The target is the bacterial chemotaxis protein CheW.

Target sequence: MNQPKDAPAARQGQYLSFELGGELYAVEILKVQEIRGWAPVRPLPNTPEHVKGVLDLRGVIVPIVDLRIRFGLDPGEYTPTTVIIVLAVHQDDQPLVIGVVVDSVSDVLDVAADEVRKPPRMGGHIDYRYLVGMVNRQEQMVVLLDSDQLLDPEELKDLAAEV

Starting minibinder: QSRKEILDYLAERIVEAYLNPKLAEEAADEISRELGVPFTAGLFEGTEPRKPTLEDVKTARISFRVQGRLPPEIEDELFRRVEERVKELQ

Co-folded model of the target and the binder:
Amino acid sequence: MNQPKDAPAARQGQYLSFELGGELYAVEILKVQEIRGWAPVRPLPNTPEHVKGVLDLRGVIVPIVDLRIRFGLDPGEYTPTTVIIVLAVHQDDQPLVIGVVVDSVSDVLDVAADEVRKPPRMGGHIDYRYLVGMVNRQEQMVVLLDSDQLLDPEELKDLAAEV
Amino acid sequence: QSRKEILDYLAERIVEAYLNPKLAEEAADEISRELGVPFTAGLFEGTEPRKPTLEDVKTARISFRVQGRLPPEIEDELFRRVEERVKELQ
Repeated sequence: MNQPKDAPAARQGQYLSFELGGELYAVEILKVQEIRGWAPVRPLPNTPEHVKGVLDLRGVIVPIVDLRIRFGLDPGEYTPTTVIIVLAVHQDDQPLVIGVVVDSVSDVLDVAADEVRKPPRMGGHIDYRYLVGMVNRQEQMVVLLDSDQLLDPEELKDLAAEV
Repeated sequence: QSRKEILDYLAERIVEAYLNPKLAEEAADEISRELGVPFTAGLFEGTEPRKPTLEDVKTARISFRVQGRLPPEIEDELFRRVEERVKELQ
């Protein structure tokens, strides 16, 4: 019958690291379309707190999600280092462009598959389907995220109805 | 010569985009043409004019890397010049 689903396999390649609440996270750099400085986005009524609004990027309406709020972190204030990382992701083979708000960008990392570690147990605070693994850099742990799993499509369903 | 002059000029255009973001789109088009890379003014869109910091140099370098795919030596030469100009403004 069906085989059990495995955790996402470790992926080698380049990653863009960034800060959320003093911790380091990273996404595959090939998913990154651009990095934008934070500027106020057009808010939408009746959306979850982590959905900050939308931007019109060359005719495409792009939802903007604050990952600090998504992950249950203190969002803090927006600063000159606050950026929006624009990601081209896929959900159920459907292309989607989203923007994620982060505290700052940090570095571009070259990751070998054999250095990726299994993510630690977080006491149930973060859903493991977001987490691909971890790497150590300069004595700091960097959490590798699966960009395609950062948003629940159901959270975006009402966005289309609002426009 | 010509390369040095081009890179000096482009470094000034990057710094100018922080000081006067209204010029960023024109600067991005010029950078794209001169370096043969896709680059957009998104980093500057909607932002307020300000003096760039060394942290801004890091952010701009990374933004360029994700879009540009420049040879490493060209990226390094360009952003060394950007860094120098930012330090002069301090």

All structures and binding effects here are computed predictions, not experimental measurements.

## Round 1: R50→L and I62→D

The binder's loop residue R50 grazes target P80, while I62, on helix 3, rests against target V105 and D107. Together, the substitutions are predicted to impair binding severely. No reliable pose emerges, but a plausible cause is that aspartate puts a negative charge in a partly hydrophobic site beside target D107.

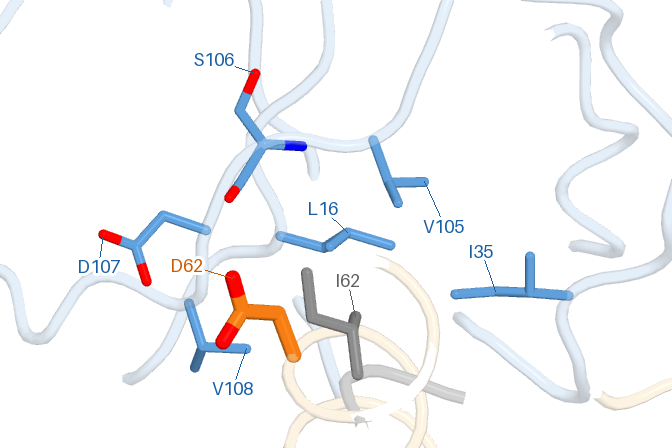
I62→D overlaid on the parent's pose near target V105 and D107, with the old side chain gray, the new one orange and target residues blue. In every panel, a dashed line is a polar contact in that particular model; the description keeps to bonds found in a majority of the models.

## Round 2: S63→L and R65→L

On helix 3, S63 lightly touches target I35, and R65 brushes target V108. This pair is also predicted to impair binding greatly. L65 sits more closely against V108 and L63 still only skims I35, so the contacts don't explain the loss. Bulk at 63 or the missing charge at 65 may matter.

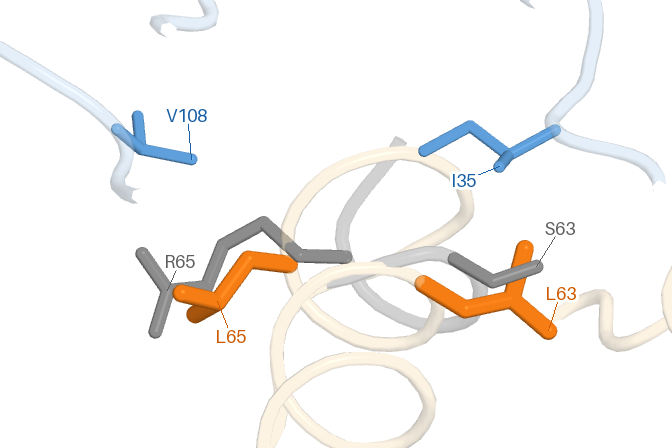
S63→L and R65→L beside target I35 and V108.

## Round 3: L43→F and R65→P

Binder loop residue L43 leans on target R36 and shares a backbone hydrogen bond with target G37; R65 just reaches target V108. The prediction is heavily impaired binding, without a dependable pose. Proline could distort helix 3, or phenylalanine could crowd the loop.

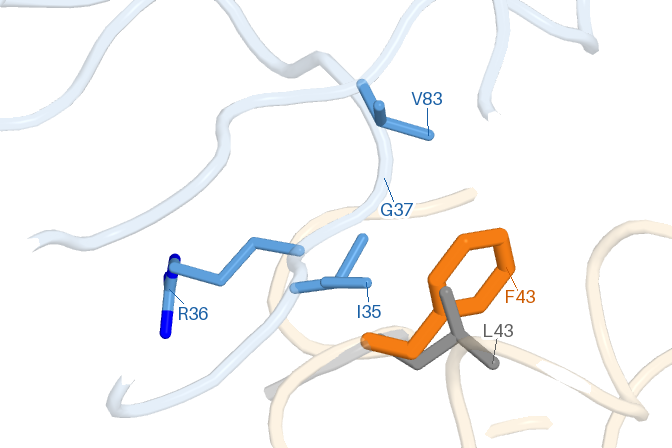
L43→F near target I35, R36, G37 and V83.

## Round 4: T40→S and G46→D

In the binder's loop, T40 hydrogen-bonds to target E34 and G46 hardly meets target A39. These substitutions are predicted to improve binding, and the variant becomes the parent. S40 keeps the hydrogen bond, D46 forms a salt bridge with target R36, and binder I62 gains contact with target S106. The new charge pair is the likeliest explanation, although neither substitution is tested alone.

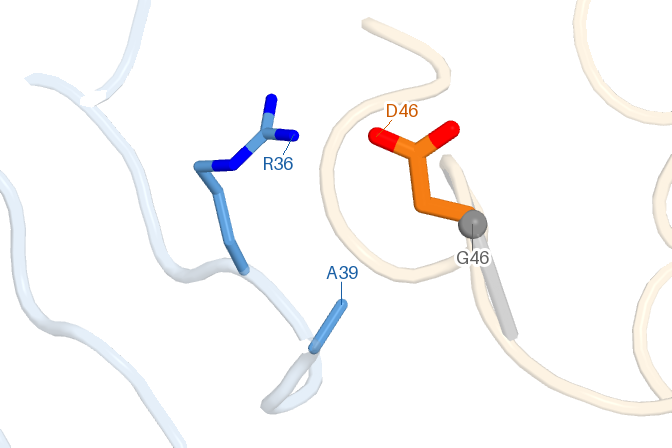
G46→D with target R36 and A39.

## Round 5: Y18→F and T47→I

Y18, on binder helix 1, has no consistent target contact, while loop residue T47 lies against target G37. Predicted binding is essentially unchanged, so the parent stays. F18 remains off the interface and I47 keeps the G37 contact. Binder R50 gains a hydrogen bond to the backbone of target P80, apparently without net benefit.

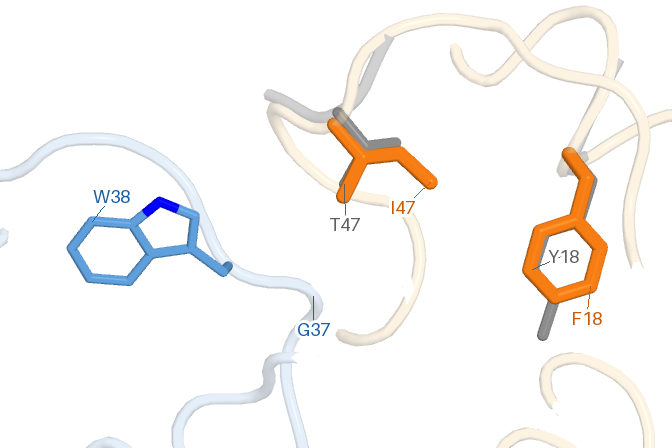
T47→I and Y18→F, shown with target G37 and W38.

## Round 6: E55→G and R65→N

In the parent's helix 3, E55 contacts target T81 and R65 now rests on target V108. Replacing both is predicted to impair binding sharply. G55 loses the contact, and N65 only grazes target I29 and V108. The shorter residues probably cannot span the gap, and glycine may also loosen the helix.

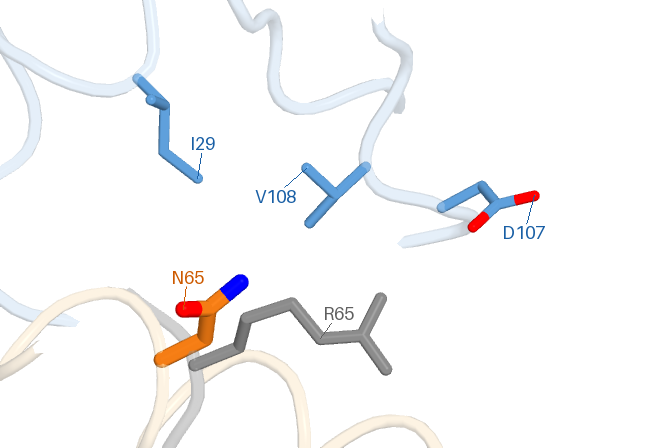
R65→N near target I29, D107 and V108.

## Round 7: S63→A and R65→K

Binder S63 skims target I35, and R65 lies against target V108. The pair is predicted to improve binding and is carried forward. A63 and K65 make much the same contacts, while binder E45 stops packing against target R36 but keeps its salt bridge. The contacts offer no clear explanation, though alanine may help by favoring a helix more than serine does.

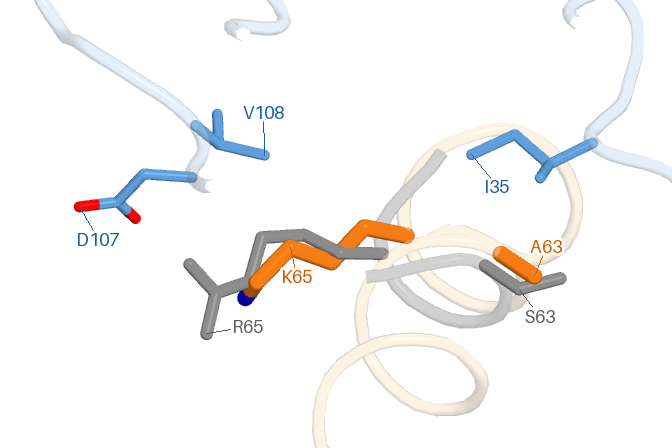
S63→A and R65→K beside target I35, D107 and V108.

## Round 8: E45→R and I62→T

The binder's loop residue E45 pairs with target R36, and I62 sits on target V105 and S106. Here binding is predicted to be strongly impaired. R45 brings a positive charge close to R36, while T62 contacts target V105 and D107 and hydrogen-bonds to the S106 backbone.

Binder Q67 loses contact with target E34, although binder L43 and A63 gain interactions with target I35, and K65 forms a salt bridge with target D107. Charge repulsion and a less hydrophobic residue at 62 plausibly outweigh these additions.

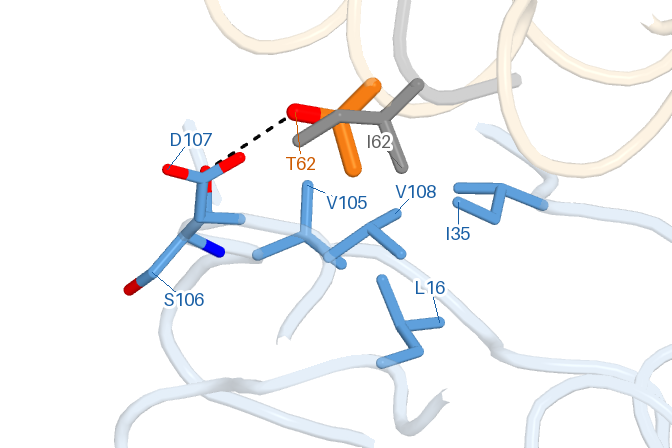
I62→T among target L16, I35 and V105 to V108.

## Round 9: L43→P and V66→I

Binder L43 makes its backbone hydrogen bond with target G37, and V66, on helix 3, nestles among target I29, V32 and I35. The substitutions are predicted to impair binding severely, leaving no trustworthy pose. Proline lacks an amide hydrogen and may disrupt backbone pairing, while isoleucine may overfill the valine's site.

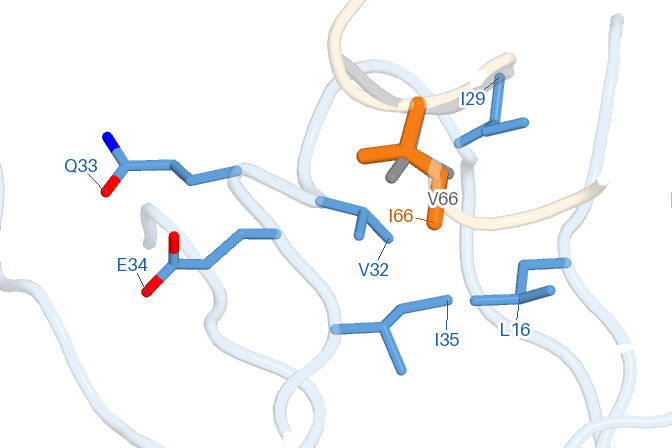
V66→I overlaid on the parent's pose near target I29, V32 and I35.

## Round 10: D56→L and Q67→H

On helix 3, D56 brushes target P80 and Q67 rests against target E34. Predicted binding holds about level, and neither substitution is kept. L56 settles against target P80 and T81, H67 retains the E34 contact, and binder G42 gains a backbone hydrogen bond with target G37. The contacts don't reveal why these additions bring no advantage.

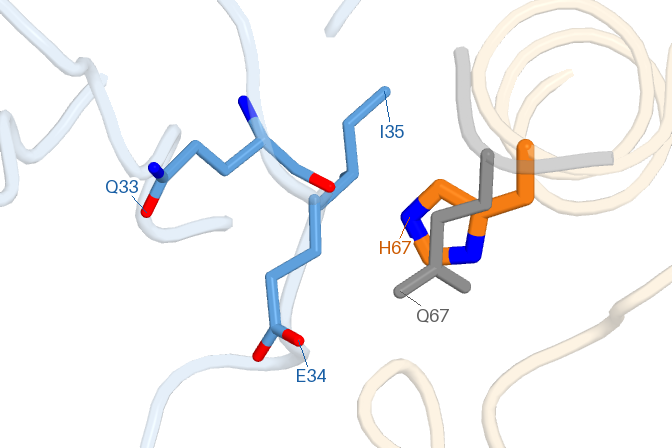
Q67→H beside target Q33, E34 and I35.

## Round 11: S40→K and L43→S

Both binder loop residues make hydrogen bonds, S40 to target E34 and L43 through its backbone to target G37. This combination is predicted to impair binding greatly, and the binder cannot be placed reliably. Lysine might seem a natural partner for glutamate, but it may be too long here, or the loop may need leucine to hold its shape.

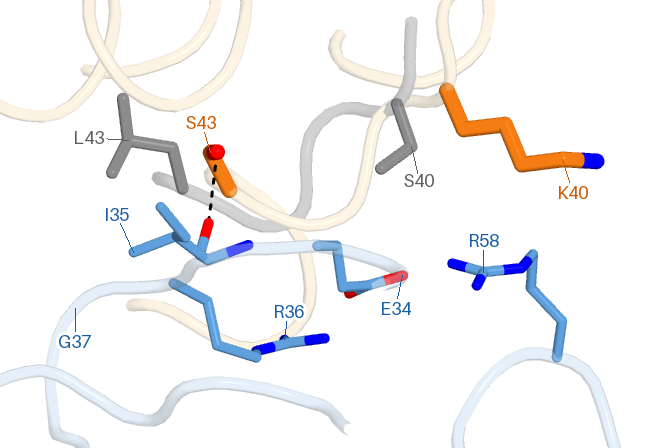
S40→K and L43→S near target E34, R36, G37 and R58.

## Round 12: G42→W and V66→Y

G42, in the binder's loop, runs lightly along target E34 to G37, and V66 occupies the patch formed by target I29, V32 and I35. Severely impaired binding is again the prediction, with no credible pose. Either aromatic ring could be too large for such a close approach.

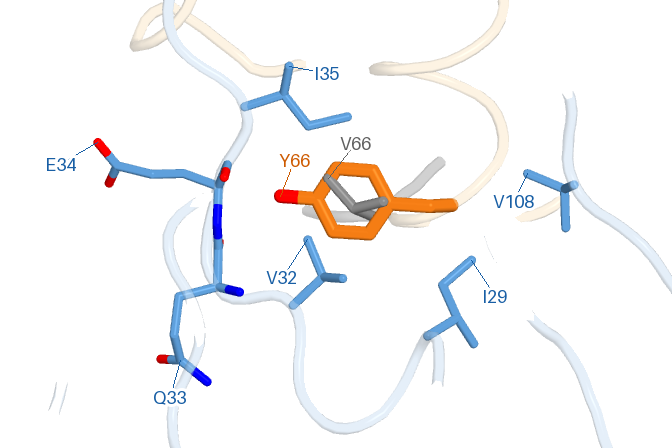
V66→Y with target I29, V32, I35 and V108.

## Round 13: T47→I and F64→I

Binder T47 lies against target G37, while F64, on helix 3, makes no lasting target contact. The two are predicted to improve binding, giving a new parent. I47 keeps the G37 contact, I64 stays off the interface, and binder K58 now meets target S106. Since T47→I was part of a neutral pair in round 5, F64→I may be helping by adjusting how helix 3 sits, but its effect is not isolated.

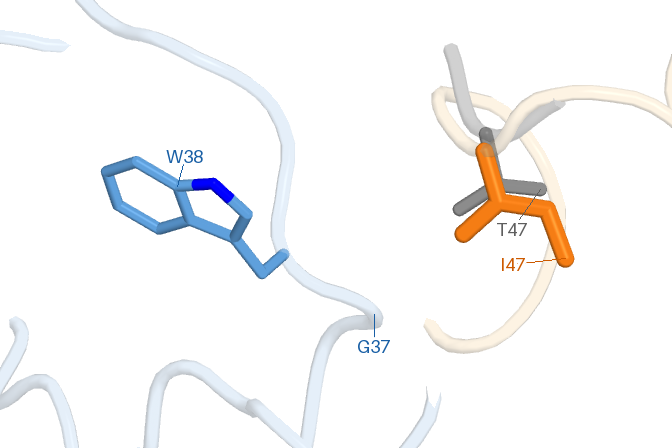
T47→I beside target G37 and W38.

## Round 14: D46→I and I47→V

In the parent's loop, D46 forms the salt bridge with target R36 and I47 contacts target G37. Changing them is predicted to impair binding by a wide margin. I46 merely brushes target W38, and V47 shifts onto target A39 and P40. Losing the salt bridge is the probable cost, consistent with round 4.

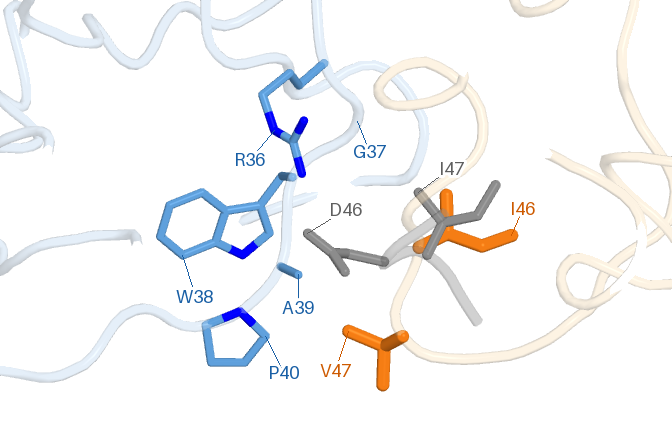
D46→I and I47→V along target R36 to P40.

## Round 15: D46→R and I62→V

Binder D46 pairs with target R36, and I62 rests on target V105 and S106. The variant is predicted to impair binding, though less drastically than the previous one. R46 trades the salt bridge for contact with target A39 and a hydrogen bond to the backbone of target P40. V62 touches target I35 and V105 but loses S106. These new contacts may compensate only in part.

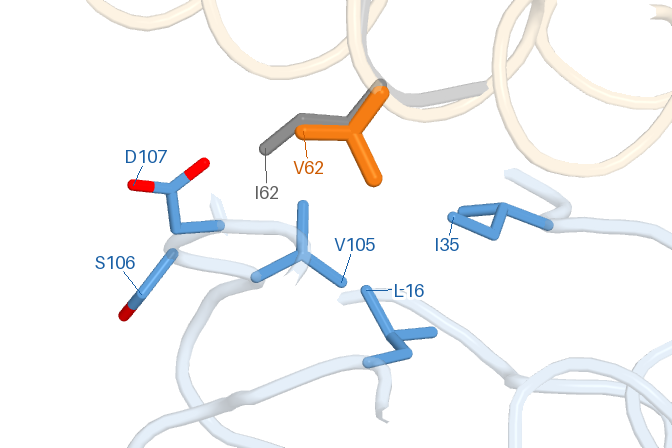
I62→V near target I35, V105 and S106.

## The final design and what CheW favors

The best design comes from round 13 and carries T40→S, G46→D, T47→I, S63→A, F64→I and R65→K. It is predicted to bind far better than the starting design, with a confidently modelled interface.

Final sequence: QSRKEILDYLAERIVEAYLNPKLAEEAADEISRELGVPFSAGLFEDIEPRKPTLEDVKTARIAIKVQGRLPPEIEDELFRRVEERVKELQ

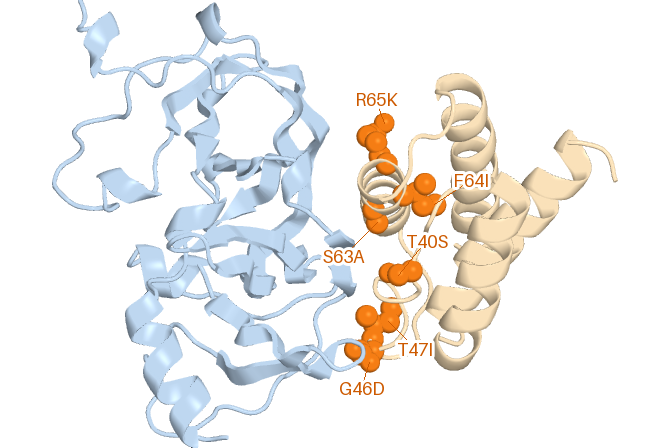
The final complex, with CheW pale blue, the binder pale orange and side chains that differ from the start as orange spheres.

In the binder's loop, the predictions favor acidic residues at 45 and 46 for target R36, a small hydrogen-bonding side chain at 40 for target E34, and leucine at 43, whose backbone pairs with target G37. Binder I47 also contacts G37, and R50 reaches target P80.

On helix 3, they favor isoleucine at 62 against target V105 and S106, valine at 66 against target I29 and V32, and a long, positively charged residue at 65 over target V108. Binder E55, K58 and T59 add contacts with target T81, S106 and V105, respectively.

The predictions argue against removing the loop's negative charges, making position 62 polar, adding bulk at 42, 63 or 66, and putting proline at 43 or 65. Because every substitution is tested with a partner, these individual preferences remain inferences.